# A minibinder on the acidic face of an ankyrin repeat protein

The target is an ankyrin repeat domain-containing protein from Actinomycetes: MTNTDIDRETLRELADEGNEVALERLADMADAAGDLGELSELLDEGCMHAGFLLTRRAVANGDLRELQQISDAGYDEAGSELNRLLEAPAGGHEGPGSDRLP

The starting design is a helical, 93-residue minibinder: SEEERREEAKKAIRELLEALINATDPEEIRVLFRKLRYQVGEYFKASPSEQWKKFRIFRILKRYKKKAKKIKDPEERREFLRELMKEVMEILQ

Predicted structure:
């Protein structure tokens, strides 16, 4: 984290007053730290950017239950990604393993 | 229809907000906020272009929930929660 001197406590105070940019900054910090719990809390607080970050990770990990949970929290793209993955033929048999045939 | 679903969700949101204003039990209040969040989601379900309004309401709900916990006087808290209702219903129009 190299962007500013603004500390986390100041960002939290701004976010609590409804500043969306402060929420996005907190989400970027949580993502850099791998703190998925904090990302989930930020999404619950109304941070769409946290929804994007969580969805990107869930898709990369193939975590369908997490996609459902992100969608339940209101982030619509997670639901779209879940449906896409569920509608794929044979449940994604074309995954990364297809390149590993002996 | 989609319009009927939106009107049903809006009615539910109004009723939940009215219940929230009058609630005194902390567990009931937590449940009402959870139900509110769900119904706001239902109102915007088929409207991806309005997702920003949905998340604006989520931020409003969280801010009011946090601040309402700090209000000791029940009448002051009710007045505060009436402001919440005004803000949410204005966005829903």
């Amino acid at each position: 984290m190299t962007n500013t001197d603004i500390d986390r406590e100041t960002l939290r105070e701004l976010a609590d007053e409804g500043n969306e940019v402060a929420l996005e900054r907190l989400a970027d910090m949580a993502d850099a730290a791998g703190d998925l719990g904090e990302l989930s809390e930020l999404l619950d607080e109304g941070c769409m950017h946290a929804g994007f970050l969580l969805t990107r990770r869930a898709v990369a990990n193939g975590d369908l239950r997490e996609l459902q949970q992100i969608s339940d929290a209101g982030y619509d793209e997670a639901g779209s990604e879940l449906n896409r993955l569920l509608e794929a033929p044979a449940g994604g048999h074309e995954g990364p393993g297809s390149d590993r045939l002996p | 229809s989609e319009e009927e679903r939106r009107e049903e969700a809006k009615k539910a949101i109004r009723e939940l907000l009215e219940a929230l204003i009058n609630a005194t039990d902390p567990e009931e209040i937590r449940v009402l906020f959870r139900k509110l969040r769900y119904q706001v989601g239902e109102y915007f379900k088929a409207s991806p272009s309005e997702q920003w309004k949905k998340f604006r309401i989520f931020r409003i709900l969280k801010r009011y929930k946090k601040k309402a916990k700090k209000i000791k006087d029940p009448e002051e808290r009710r007045e505060f929660l009436r402001e919440l209702m005004k803000e949410v219903m204005e966005i829903l129009q």

The binder lays its third helix across the target's acidic helices and glycine-rich loops. Its Phe55 nestles among target residues Leu43, Gly46, Cys47, Met48, Gly74 and Tyr75. Around this, the binder's Lys54, Arg59, Lys62 and Lys66 form salt bridges, as does Arg37 from helix 2. All structures and binding effects described here are computed, not measured.

## Along helix 3

The Lys54Asp/Arg63Ser variant is predicted to be a much weaker binder than the starting design. Lys54 pairs with the target's Asp76 and hydrogen-bonds to its Gly74 backbone, while Arg63 rests against its Glu17. The variant cannot be placed reliably, but an aspartate facing Asp76 plausibly turns attraction into repulsion.

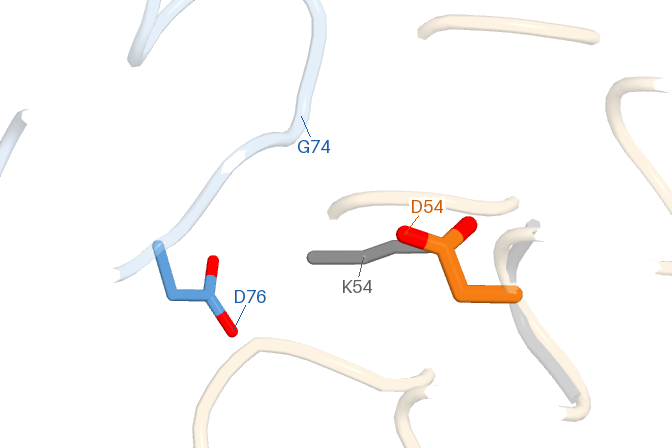
Lys54Asp overlaid on the earlier pose, with the old side chain gray, the new one orange, and target Gly74 and Asp76 blue. These views use one predicted model apiece and draw its polar contacts as dashes; some don't hold up in repeat predictions, and the text doesn't count them.

For predicted binding, Phe58Tyr/Lys62Gly is strongly detrimental. In the starting design, Phe58 lies against the target's Gly74, and Lys62 bridges to its Asp44. No dependable pose emerges. Glycine may loosen the helix, or the added hydroxyl may fit poorly.

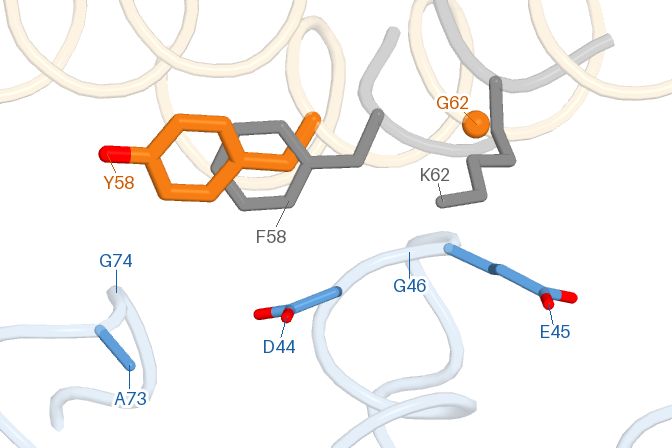
Phe58Tyr/Lys62Gly beside target Asp44, Glu45, Gly46, Ala73 and Gly74.

In the Gly41Leu/Arg63Val variant, modelled recognition of the target improves, making this the current lead. Leu41, where glycine had no steady contact, grazes target residues Asp72 to Gly74, and Val63 brushes Ala15 to Gly18. The binder's Arg59 shifts its backbone hydrogen bond from target Gly46 to Ala15, Lys66 and Lys67 settle against target Asp16 and Glu17, and Lys62 loses its salt bridge. The helix may seat better, though either replacement could be responsible.

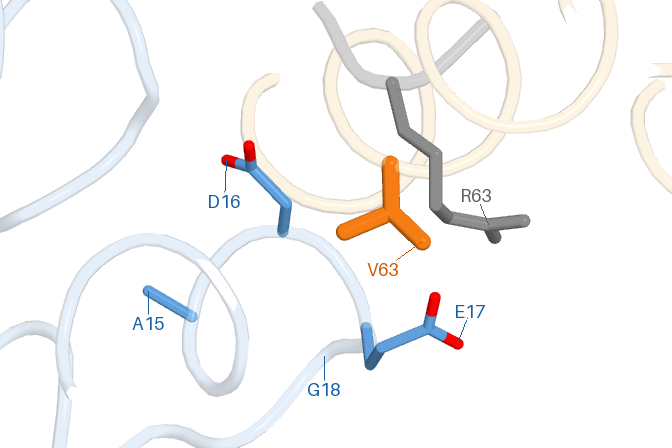
Arg63Val beside target Ala15, Asp16, Glu17 and Gly18.

## The patch around the target's Met48

With Phe55His/Phe58Arg in place, predicted binding falls steeply, and the pose becomes uncertain. In the current lead, Phe58 only skims the target, whereas Phe55 fills the patch by its Leu43, Met48 and Tyr75. A smaller, more polar histidine probably covers that greasy surface poorly.

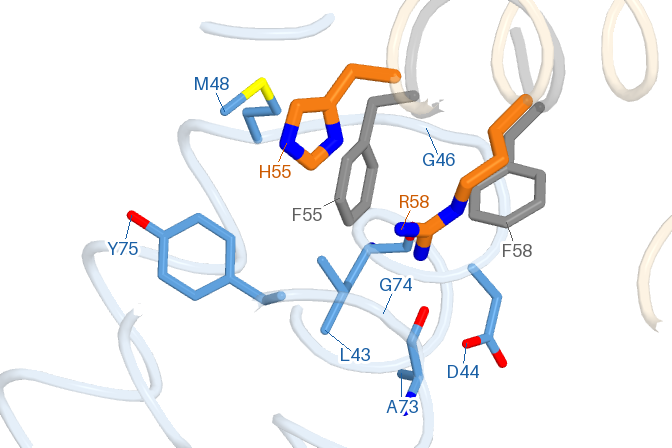
Phe55His/Phe58Arg overlaid on the earlier pose, with target Leu43, Met48, Tyr75 and neighbours.

Introduced into the current lead, Leu41Val/Phe55Tyr produces a large predicted loss in binding. It shortens a peripheral side chain and adds a hydroxyl to the central ring. Burying a hydroxyl can be costly, but without a trustworthy pose the cause stays open.

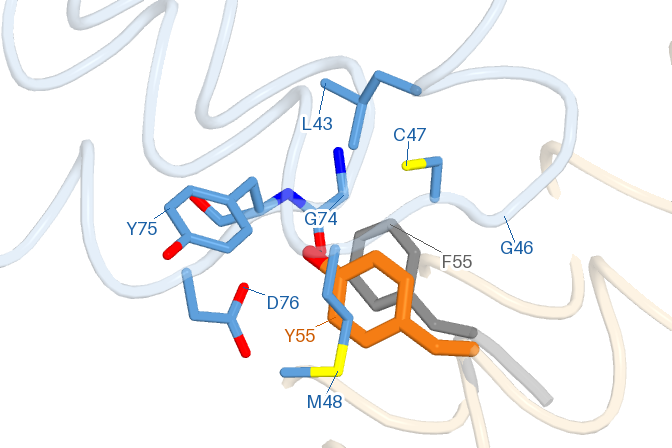
Phe55Tyr among target Leu43, Gly46, Cys47, Met48, Gly74, Tyr75 and Asp76.

The Phe55Met/Val63Arg variant is expected to bind far more weakly than the current lead. Met55 keeps most of the ring's contacts but misses the target's Tyr75. Arg63 returns to the target's Glu17, Lys67 stops leaning on that residue, and Arg59 switches back to target Gly46. Poorer filling of the patch and the reverted seating could both contribute.

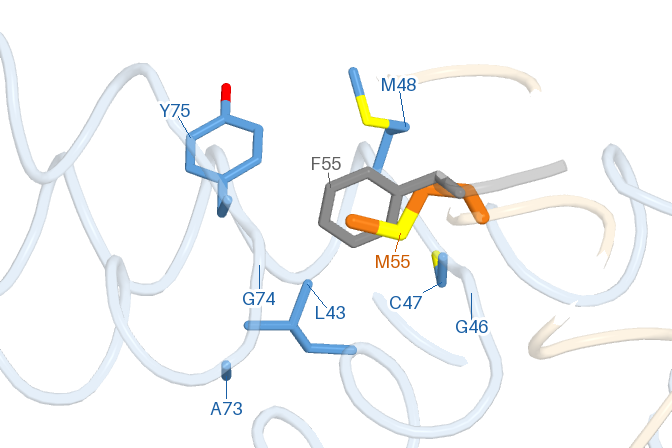
Phe55Met among target Leu43, Gly46, Cys47, Met48, Ala73, Gly74 and Tyr75.

As far as computed binding goes, Phe55Tyr/Lys67Arg is very harmful, and no clear pose forms. Lys67 pairs with the target's Glu17, and arginine preserves that charge. Suspicion therefore falls on Tyr55, shared with an earlier loss, although it is not tested alone.

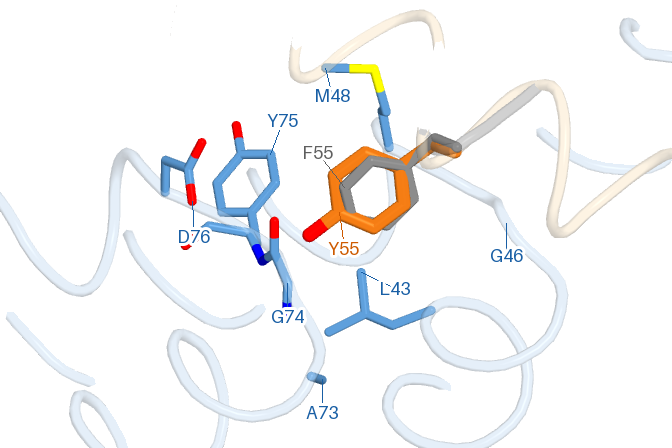
Phe55Tyr overlaid on the earlier pose, with target Leu43, Met48, Tyr75 and neighbours.

## Facing the target's Glu45 and Glu20

In the Leu36Ala/Lys62Asp variant, predicted recognition is improved, and it becomes the current lead. Binder position 36 has no steady target contact before or after. Asp62 lies against the target's Glu45 as lysine did, now with like charges nearby at Glu45 and Asp16. Meanwhile the binder's Lys66 gains a salt bridge to Glu45 but approaches the target's positive Arg12. That bridge may help, yet these mixed contacts do not clearly explain the gain.

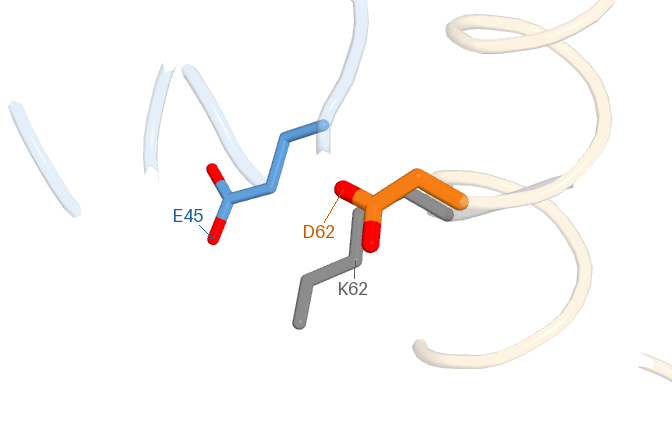
Lys62Asp beside target Glu45.

With Leu20Ala/Arg59Val in place, modelled binding drops sharply and the binder finds no settled position. Its Leu20 makes no steady target contact, but Arg59 bridges to the target's Glu20, hydrogen-bonds to its Ala15 backbone and lies along its Leu23. Valine lacks the reach and charge for this, while Ala20 could also weaken the binder's fold.

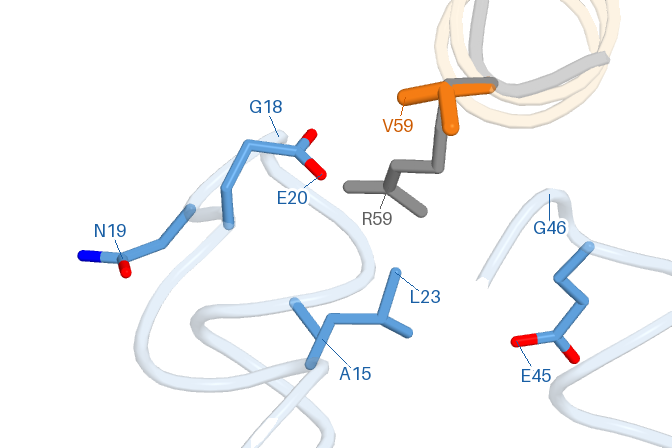
Arg59Val overlaid on the earlier pose, with target Ala15, Glu20, Leu23 and neighbours.

Added to the current lead, Gln51Ala/Arg59Val brings a heavy predicted loss, again without a reliable pose. Gln51 rests on the target's Met48 and Tyr75 and hydrogen-bonds to its Asp76 backbone. Alanine cannot make that bond, so polar anchors on both sides of Phe55 are probably lost together.

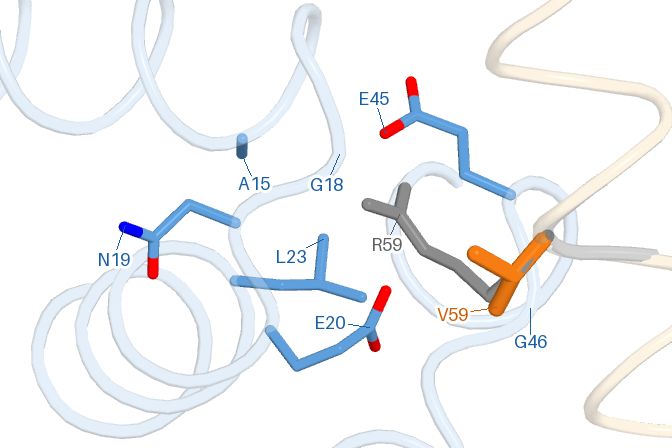
Arg59Val superimposed on the earlier pose, near target Ala15, Glu20, Leu23 and Gly46.

The Gln51Asn/Arg59Leu variant is also predicted to be a far weaker binder, with an unresolved pose. Asparagine keeps the amide but shortens its reach. Leucine can mimic arginine's greasy stem but cannot pair with the target's Glu20. Together, these trials suggest that binder position 59 needs its charged tip.

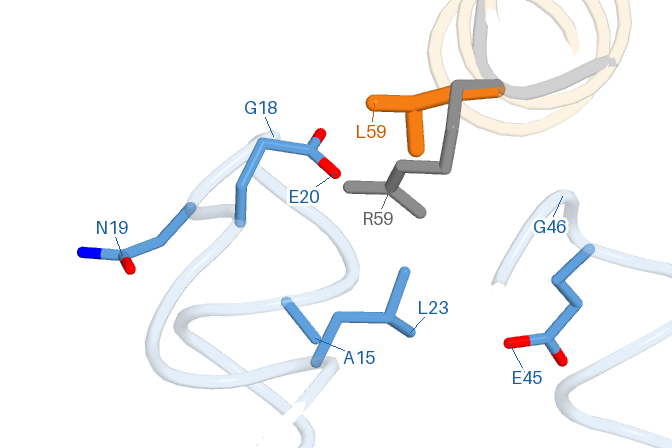
Arg59Leu overlaid on the earlier pose, with target Ala15, Glu20, Leu23 and neighbours.

## Around the target's Asp44, Asp76 and Asp16

For expected binding, Arg37His/Phe55Ile is severely detrimental. Arg37 forms a salt bridge with the target's Asp44 and hydrogen-bonds to the backbone there and at Ala73. His37 only grazes Asp44, and Ile55 holds no steady contact, suggesting that the binder has slipped off the hydrophobic patch.

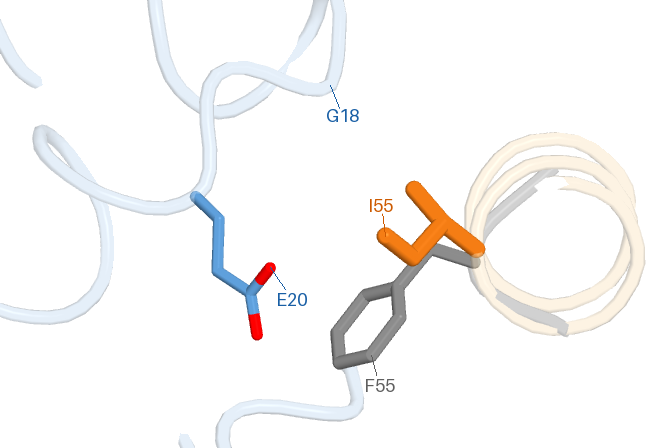
Phe55Ile with the old binder overlaid on the new pose, near target Gly18 and Glu20.

In the Arg37His/Lys54Tyr variant, computed recognition is much poorer than in the current lead. No convincing pose results. The original side chains pair with the target's Asp44 and Asp76, and neither ring is likely to supply the same positive charge.

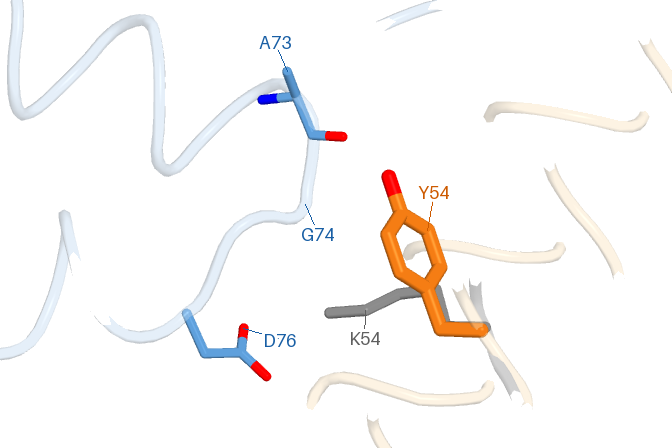
Lys54Tyr overlaid on the earlier pose, with target Ala73, Gly74 and Asp76.

With Phe58Ile/Lys66Glu in place, predicted binding plunges, leaving the pose undefined. Phe58 touches the target lightly, but Lys66 bridges its Asp16 and Glu45. Glutamate might suit the target's nearby Arg12, yet it would probably be repelled by those acids and the binder's own Asp62.

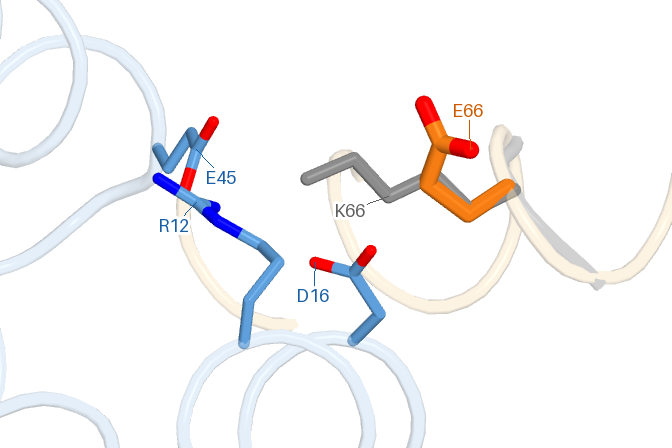
Lys66Glu overlaid on the earlier pose, with target Arg12, Asp16 and Glu45.

Introducing Gln51Glu/Phe58Pro causes a large loss in modelled binding, with no credible pose. Glutamate lacks the side-chain donor that Gln51 offers the target's Asp76 backbone, and brings negative charge near that acid. Proline may additionally kink helix 3.

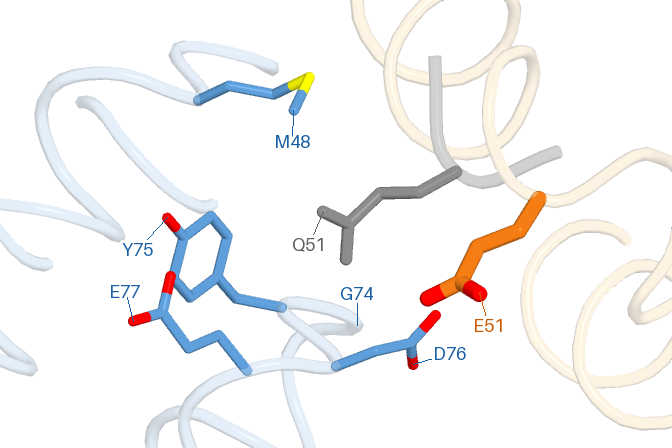
Gln51Glu overlaid on the earlier pose, with target Met48, Gly74, Tyr75, Asp76 and Glu77.

## Helix 2 and its surroundings

The Tyr38Phe/Leu41Arg variant is predicted to bind about as well as the current lead, which is retained. Binder position 38 makes no steady contact either way. Where Leu41 only brushes the target, Arg41 rests against its Asp72 and Gly74 and hydrogen-bonds to the Asp72 backbone, while Arg59 loses touch with target Gly46. Extra contact at this edge brings no evident benefit.

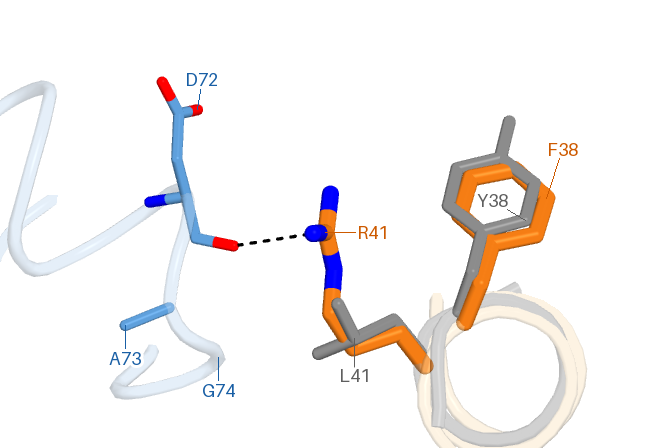
Tyr38Phe/Leu41Arg with target Asp72, Ala73 and Gly74.

As for predicted binding, Arg37Asn/Phe55Tyr is detrimental. Asn37 loses all of arginine's steady contacts, and Arg59 leaves the target's Gly46. Tyr55 keeps the ring's contacts and adds hydrogen bonds to the target's Ala73 and Tyr75 backbones. Tyrosine can evidently fit, so the loss may stem from Asn37, though no variant containing Tyr55 has matched the current lead.

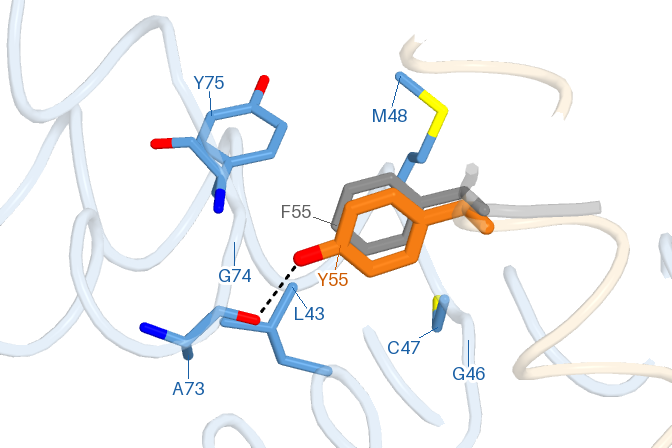
Phe55Tyr among target Leu43, Gly46, Cys47, Met48, Ala73, Gly74 and Tyr75.

In the Tyr38Glu/Tyr43Phe variant, modelled recognition improves, and it takes over as the current lead. Neither binder position contacts the target steadily before or after, and Arg59 no longer rests on the target's Gly46. The contacts do not explain the gain, which might arise within the binder's own fold.

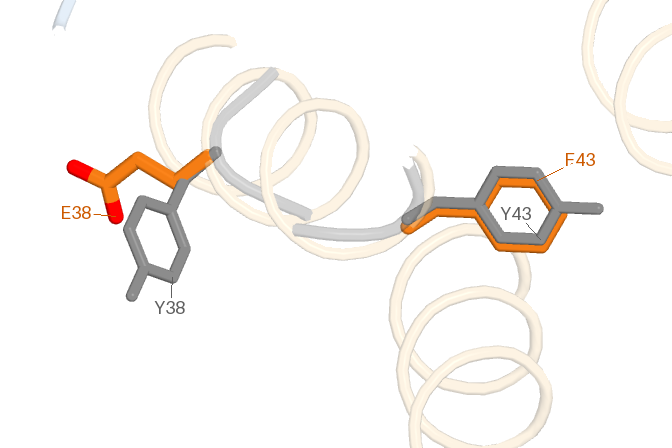
Tyr38Glu/Tyr43Phe, with no target residue close enough to draw.

## What the target wants

The best design carries Leu36Ala/Tyr38Glu/Gly41Leu/Tyr43Phe/Lys62Asp/Arg63Val and is predicted to bind far better than the start, with a confidently modelled interface: SEEERREEAKKAIRELLEALINATDPEEIRVLFRKAREQVLEFFKASPSEQWKKFRIFRILDVYKKKAKKIKDPEERREFLRELMKEVMEILQ

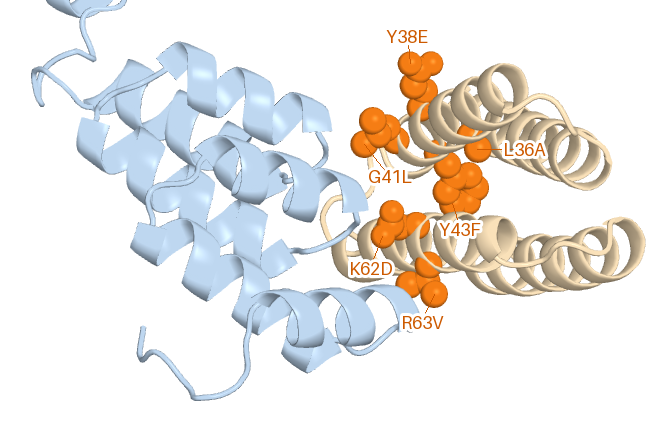
The whole final complex, with the target pale blue, the binder pale orange, and side chains that differ from the start as orange spheres.

Because the replacements came in pairs, individual preferences are inferences. The predictions favor phenylalanine at binder position 55, covering the target's Leu43, Met48 and Tyr75, with Gln51 beside it donating a backbone hydrogen bond. Around that centre they favor long, positive side chains: Arg37 for the target's Asp44, Lys54 for Asp76, Arg59 for Glu20, and Lys66 for Asp16 and Glu45. The binder's Lys67 and Lys70 extend the pattern at target Glu17.

Positive charge is not needed everywhere, since the best design has Asp62 and a compact Val63 against the target's Gly18, and position 41 accepts leucine or arginine. The predictions argue against shortening, neutralizing or reversing the charged anchors, exchanging Phe55 even for close relatives, and placing glycine or proline within helix 3. Phe58 also seems worth keeping despite its light contact, as every variant that replaces it is predicted to bind far more weakly.